# Minibinder variants against a DNA binding protein

The target is a DNA binding protein.

Target sequence: MAESKKDVKEETKKAKAAPKQPTPIKPYIHVDTFLKTAIPLFGMSNVQAAGFRALMNGRQYQRDEQVFVDELKAYLKIK

Starting binder sequence: SSPREERRAFLRNIRRIEELLRELEALGKRAARAVADYRPNLAAAKKSGSPEVALEVVRAMEEALREVQ

The predicted pose of the binder on its target:
Amino acid sequence: MAESKKDVKEETKKAKAAPKQPTPIKPYIHVDTFLKTAIPLFGMSNVQAAGFRALMNGRQYQRDEQVFVDELKAYLKIK
Amino acid sequence: SSPREERRAFLRNIRRIEELLRELEALGKRAARAVADYRPNLAAAKKSGSPEVALEVVRAMEEALREVQ
Repeated sequence: MAESKKDVKEETKKAKAAPKQPTPIKPYIHVDTFLKTAIPLFGMSNVQAAGFRALMNGRQYQRDEQVFVDELKAYLKIK
Repeated sequence: SSPREERRAFLRNIRRIEELLRELEALGKRAARAVADYRPNLAAAKKSGSPEVALEVVRAMEEALREVQ
């Protein structure tokens, strides 16, 4: 499906280059791709991961990974 | 499957999550932290409106309950 990998915000370097270039299409990051790193980083259980997937249902794709980080921290009640 | 069947499956999975939370609470002190960690799952599953997403939460909670017992 959508190749929402990473590269959210990567274009800040390239967008500075030239306006005549086509605007880079930031790939969307799927919540499962985000969770691959977030699970070990935040020490998440399977239940927490399933709950977070449920929370992000309907918005599983994000261009800005920070959206996932902010939502996850709120969900886990950390910081 | 039909929209009616999907809604019934969704509600059935929500009721199962509620049941699993009550079972975790009934385990007393050992499950107290687990219940606190699992209540957001109910809210998230309800918000999803999706029978498949709610079922995923059910399965994860059932596995976790097996590990506690």

All structures and binding outcomes here are computed predictions, not measurements.

## 1. Positions 45 and 50

Compared with the starting design, which is the first reference, the mutant carrying A to L at position 45 and S to Y at position 50 shows a large loss of predicted affinity. Binder A45 in helix 2 and S50 in a loop only graze target A54 and N57, respectively. The mutant cannot be placed reliably on the target. Added bulk may be the problem, but neither substitution can be blamed alone.

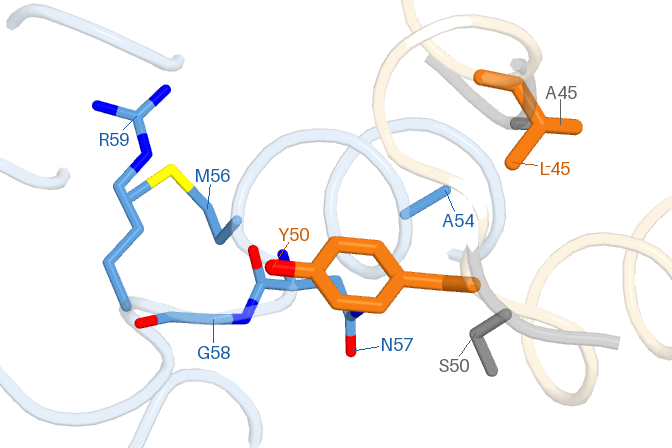
A to L at position 45 and S to Y at position 50, overlaid on the reference pose near target A54, N57 and R59, with old side chains gray, new ones orange and target residues blue. Only one of the repeated predictions is pictured each time, with dashes for its possible hydrogen bonds; the text goes by what most predictions agree on, which may be fewer bonds.

## 2. Position 38

With Y to S at position 38, predicted binding moves downward. Binder Y38, in helix 2, rests against target V47, and the serine mutant has no dependable binding pose. In this reference, the ring may provide cover for the hydrophobic valine that a small polar side chain cannot.

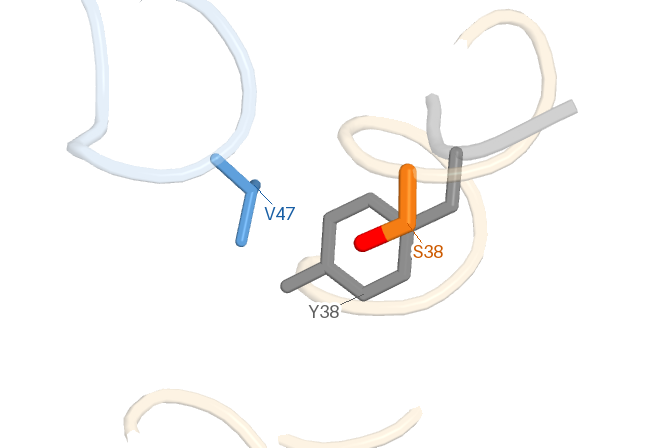
Y to S at position 38, beside target V47.

## 3. Position 53

Once V to L at position 53 is in the sequence, affinity is expected to be higher. Binder V53, in helix 3, contacts target A54 and N57. Leucine keeps both and also reaches target R53, while binder S48 gains contact with target A54. The longer hydrophobic side chain probably fills this space better. This mutant becomes the reference.

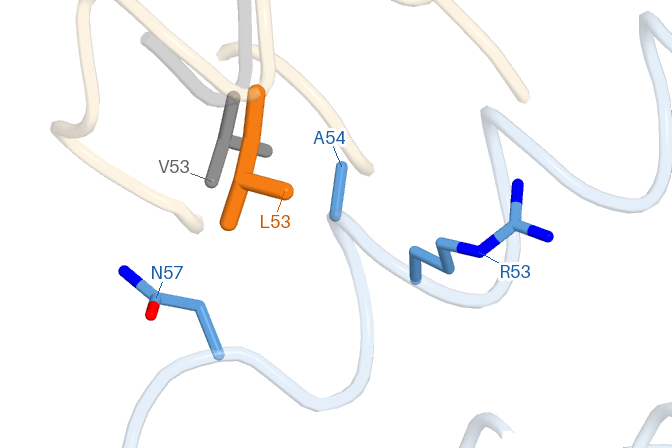
V to L at position 53, with target R53, A54 and N57.

## 4. Positions 48 and 53

Bearing S to Y at position 48 and L to N at position 53, the binder is predicted to bind much less strongly. Binder S48, in helix 2, touches target A54 and N57 and has a backbone hydrogen bond to the latter; binder L53 shares this patch. No convincing complex emerges for the mutant. Crowding by tyrosine or loss of leucine's nonpolar surface could each be responsible.

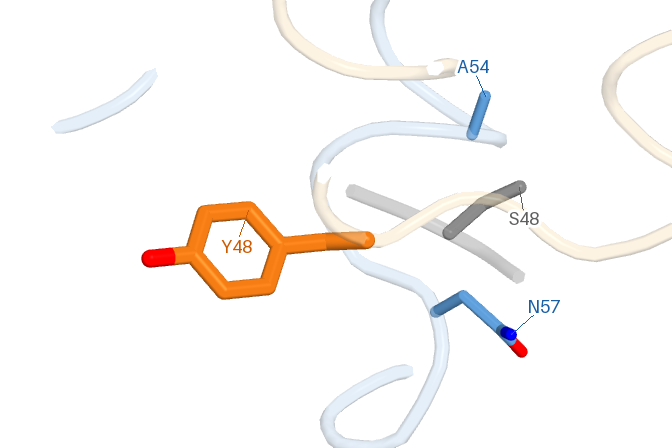
S to Y at position 48, overlaid on the reference pose beside target A54 and N57.

## 5. Position 44

Relative to the reference, the binder carrying A to M at position 44 shows a large loss of computed affinity. Binder A44, in helix 2, sits against A54 and L55 on a target helix. The mutant's placement is uncertain, but a plausible reading is that the helices approach too closely to admit methionine.

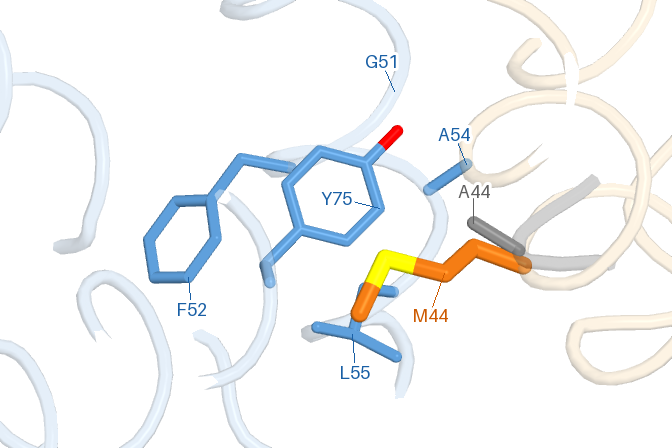
A to M at position 44, overlaid on the reference pose among target G51, F52, A54, L55 and Y75.

## 6. Position 44

For A to G at position 44, the direction of predicted binding is sharply downward. Glycine removes the methyl group that meets target A54 and L55, and the mutant has no well-defined pose. Glycine also tends to destabilize helices, so both packing and the shape of helix 2 may suffer.

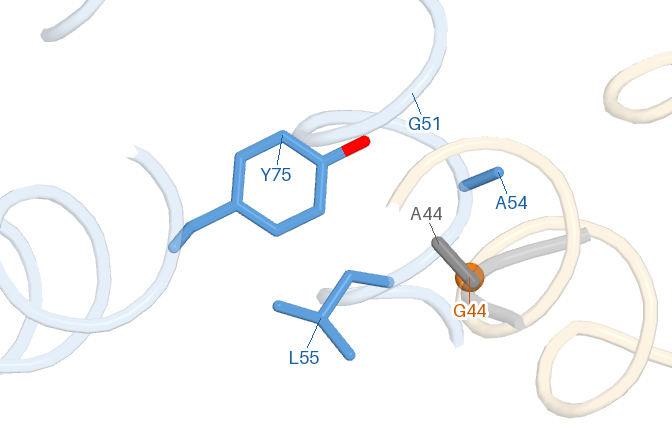
A to G at position 44, with target G51, A54, L55 and Y75.

## 7. Positions 40 and 41

Once P to A at position 40 and N to A at position 41 are in place, predicted affinity is much lower. In helix 2, binder A40 still touches target Y75, as proline does. Binder A41 keeps the backbone hydrogen bond to that tyrosine, but loses asparagine's packing on target V47 and its side-chain hydrogen bonds to target Y75 and the V47 backbone. Binder D37 gains packing and a hydrogen bond with target Q48, apparently too little to compensate. The cost cannot be assigned to either substitution alone.

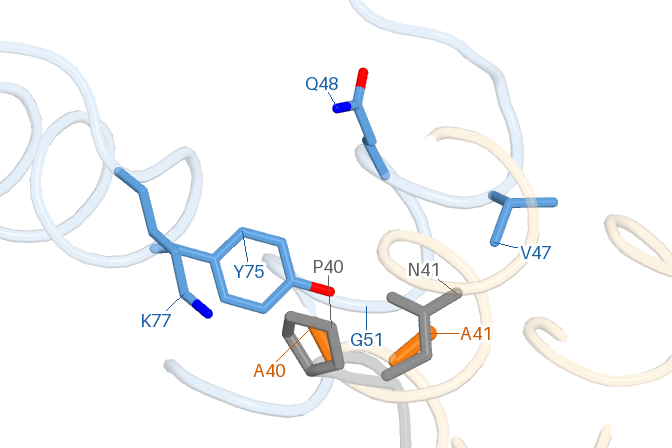
P to A at position 40 and N to A at position 41, near target V47, Q48 and Y75.

## 8. Position 45

Bearing A to K at position 45, the binder is expected to bind far more weakly. Binder A45 only brushes target A54, yet the lysine mutant cannot be positioned with confidence. Together with the leucine-containing mutant 1, this suggests limited room here, although the slight original contact does not itself explain the drop.

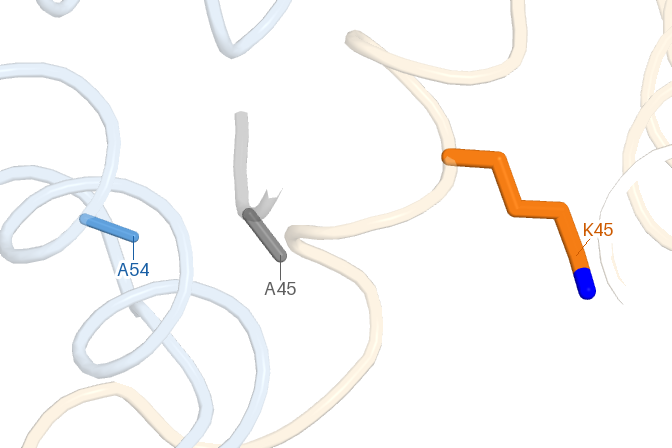
A to K at position 45, overlaid on the reference pose next to target A54.

## 9. Position 38

Against the reference, the binder carrying Y to F at position 38 shows a large loss of modelled affinity. Phenylalanine retains the ring that lies against target V47 and lacks only the hydroxyl, yet no reliable pose results. The hydroxyl may matter, but binder Y38 shows no hydrogen bond to the target, so the contacts leave this loss unexplained.

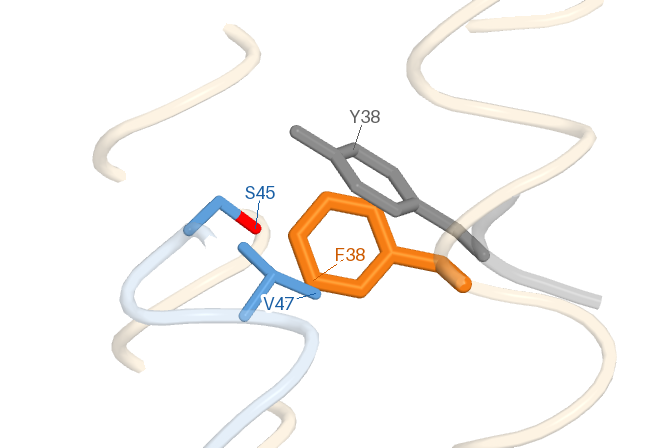
Y to F at position 38, overlaid on the reference pose near target S45 and V47.

## 10. Position 38

Y to L at position 38 sends predicted binding steeply downward. Binder L38 still packs against target V47, as tyrosine does, so hydrophobic contact at this position seems insufficient. Both nonpolar replacements fare worse than serine does in mutant 2, although that comparison uses an earlier reference.

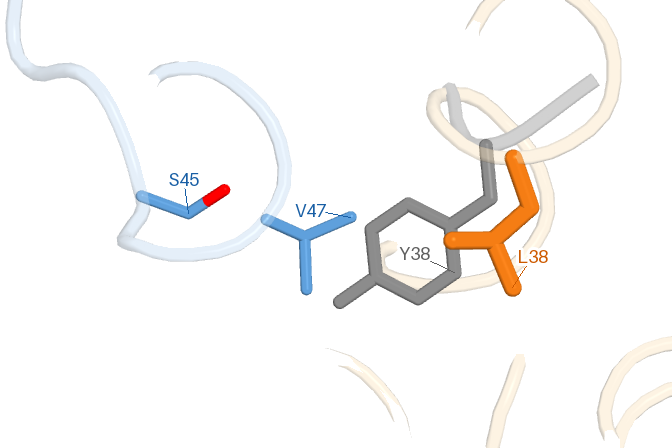
Y to L at position 38, with target S45 and V47.

## 11. Positions 53 and 60

With L to A at position 53 and A to E at position 60 in the sequence, affinity is predicted to be much lower. Binder A53 keeps target A54 but no longer reaches target R53 or N57. Further along helix 3, binder E60 retains alanine's contacts with target N46 and V47 and adds target A50, which binder E56 now also touches. Binder N41 loses its hydrogen bond to the target V47 backbone. Reduced packing, a charge beside nonpolar residues, or both may account for the result.

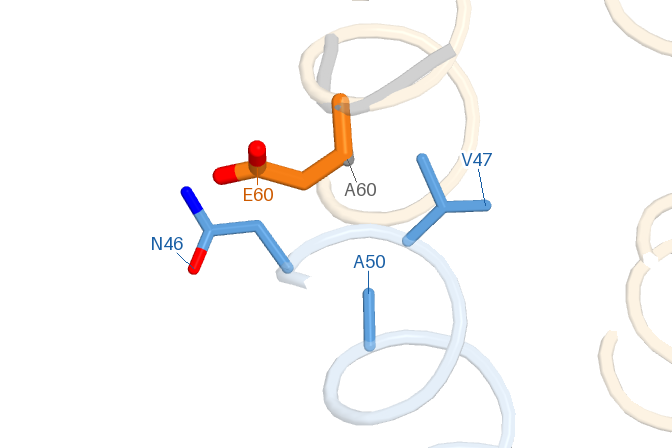
A to E at position 60, with target N46, V47 and A50.

## 12. Position 44

Bearing A to S at position 44, the binder is computed to bind much less strongly. Alanine's fit against target A54 and L55 gives way to an uncertain pose. Serine is close in size, but its hydroxyl probably suits this nonpolar spot poorly. Alongside methionine and glycine, it points to a narrow preference for a methyl group.

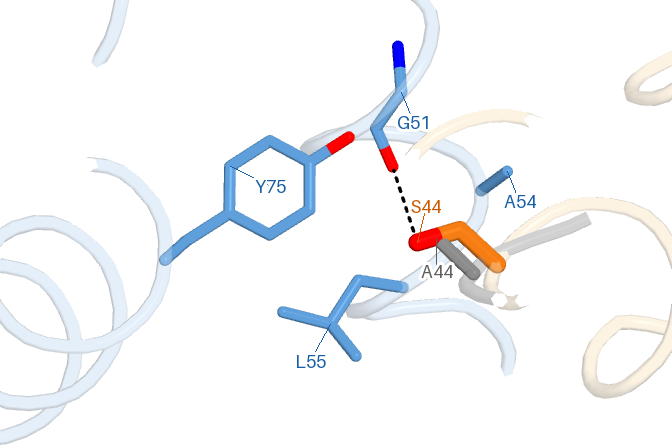
A to S at position 44, among target G51, A54, L55 and Y75.

## 13. Position 48

In comparison to the reference, the binder carrying S to K at position 48 shows a large drop in predicted affinity. Binder S48 lies close against target A54 and N57, whereas the mutant yields no trustworthy complex. Like tyrosine in mutant 4, lysine may be too large for the close approach that allows the backbone hydrogen bond to target N57.

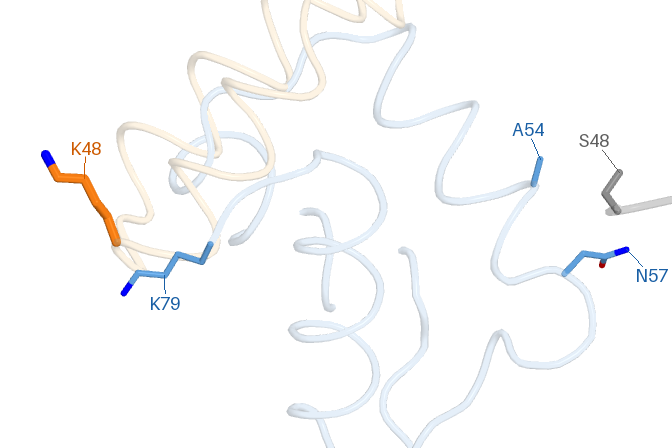
S to K at position 48, overlaid on the reference pose near target A54, N57 and K79.

## 14. Positions 9 and 40

For A to E at position 9 with P to A at position 40, predicted binding heads sharply downward. Binder A9, in helix 1, has no steady target contact, while binder P40 leans on target Y75. The mutant's pose is unresolved. Alanine at position 40 also appears in mutant 7, which casts suspicion on it, but it is never tested alone, and glutamate could act indirectly through the binder's fold.

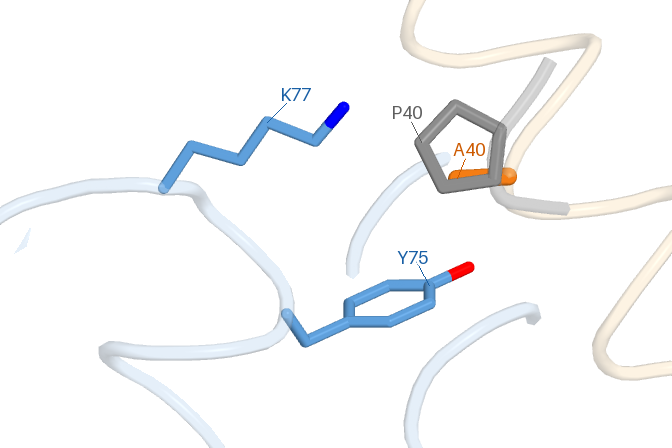
P to A at position 40, beside target Y75 and K77.

## 15. Positions 41 and 60

Once N to A at position 41 and A to L at position 60 are in the sequence, predicted affinity is much higher. Binder A41 keeps only the backbone hydrogen bond to target Y75, giving up asparagine's other contacts with target V47 and Y75. Binder L60 meets target N46 and V47 as alanine does, but offers more hydrophobic surface. Binder D37 and E56 gain packing against target Q48 and A50, respectively.

Better burial of target V47 is a plausible cause, though neither substitution is isolated. The asparagine's hydrogen bonds appear dispensable in this setting. Both substitutions are carried forward in the new reference.

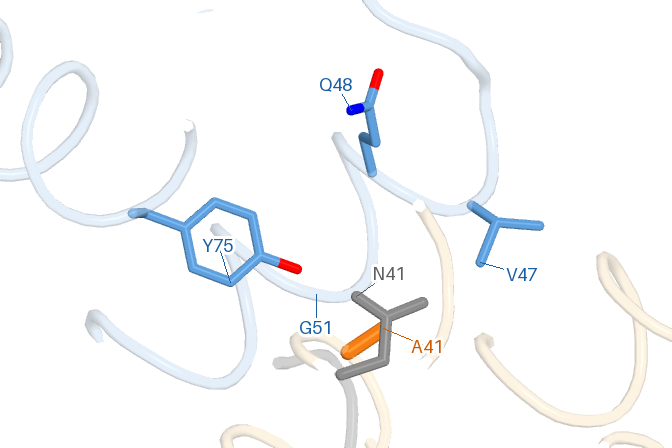
N to A at position 41, with target V47, Q48, G51 and Y75.

## 16. Position 38

Bearing Y to S at position 38, the binder is now predicted to bind more strongly. Serine only skims target V47, where tyrosine packs against it, but new hydrogen bonds appear nearby: binder R33 to target Q48 and the G43 backbone, and binder D37 to target S45.

The same substitution is unfavorable in mutant 2, so its effect depends on the surrounding sequence. With binder L60 covering target V47, the ring may be redundant, and removing it may let helix 2 settle closer to the target loop. This mutant becomes the reference.

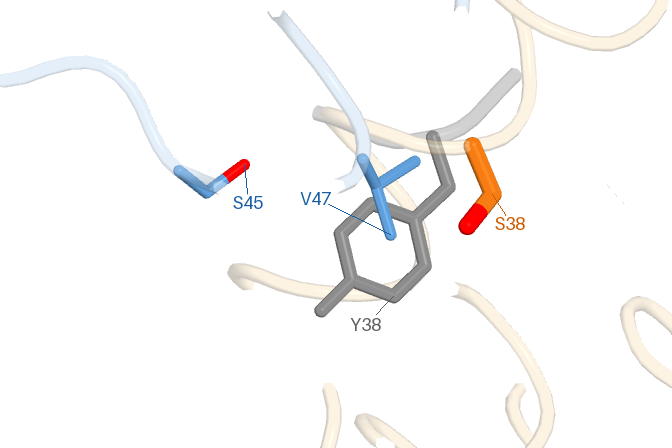
Y to S at position 38, near target S45 and V47.

## 17. Position 33

Compared with the reference, the binder carrying R to K at position 33 shows essentially no change in predicted affinity. Binder R33, in helix 2, hydrogen bonds to target Q48 and the G43 backbone, while lysine makes only glancing contact with target S45 and Q48. Those bonds may add little, perhaps because water competes for them. The reference keeps arginine.

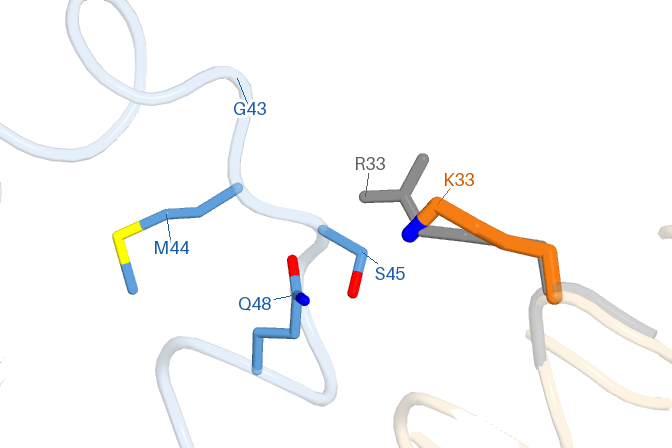
R to K at position 33, with target G43, M44, S45 and Q48.

## 18. Position 40

With P to I at position 40, predicted binding stays about level. Isoleucine lies against target Y75 just as proline does, suggesting that another nonpolar side chain of sufficient size can serve this aromatic contact. The reference keeps proline.

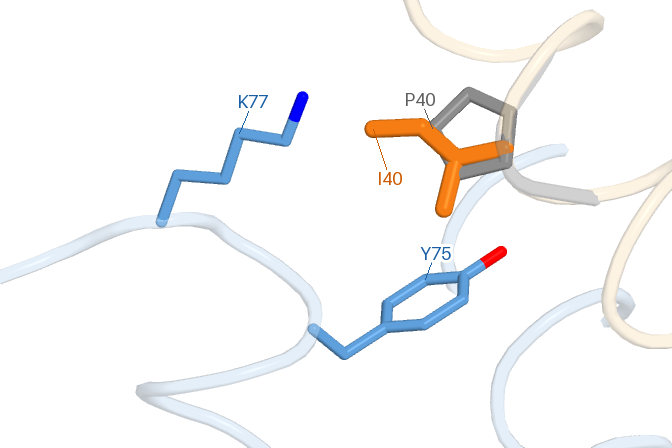
P to I at position 40, beside target Y75 and K77.

## Final design and target preferences

The best design overall is mutant 16, with much stronger predicted binding than the start. It carries Y to S at position 38, N to A at position 41, V to L at position 53 and A to L at position 60.

Final binder sequence: SSPREERRAFLRNIRRIEELLRELEALGKRAARAVADSRPALAAAKKSGSPELALEVVRLMEEALREVQ

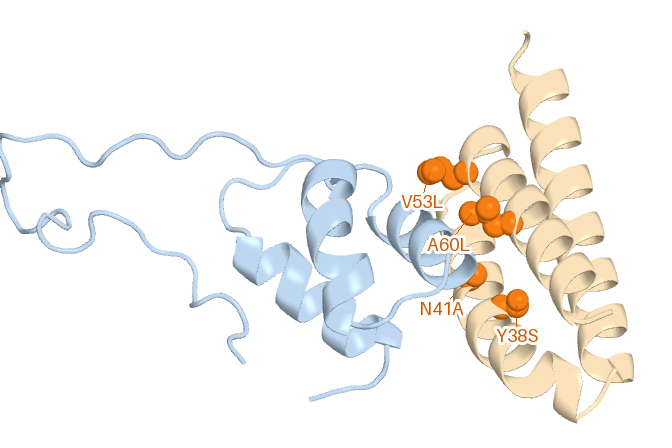
The whole final complex, with the target pale blue, the binder pale orange and side chains that differ from the start as orange spheres.

The predictions favor hydrophobic side chains on binder helix 3: L53 against target R53, A54 and N57, and L60, tested together with binder A41, against target N46 and V47. Binder V57 and M61 extend this packing over target A50 and V47, and binder E56 forms a salt bridge with target R53, though these three binder positions are never varied.

On helix 2, the predictions favor small residues: alanine at position 44 against target G51, A54 and L55, alanine at 45, and serine at 48 beside target N57. Serine at 38 is favored in the binder that already has A41, L53 and L60. Target Y75 takes a backbone hydrogen bond from binder A41 and accepts either proline or isoleucine at position 40. Binder D37 and R33 supply polar contacts around target G43, S45 and Q48, with lysine doing about as well at position 33.

The changes to avoid, by these predictions, are methionine, glycine or serine at binder position 44, long or bulky side chains at 45 and 48, and phenylalanine or leucine at 38. Small or polar residues at 53 and glutamate at 60 are also suspect, though they are seen only in paired substitutions.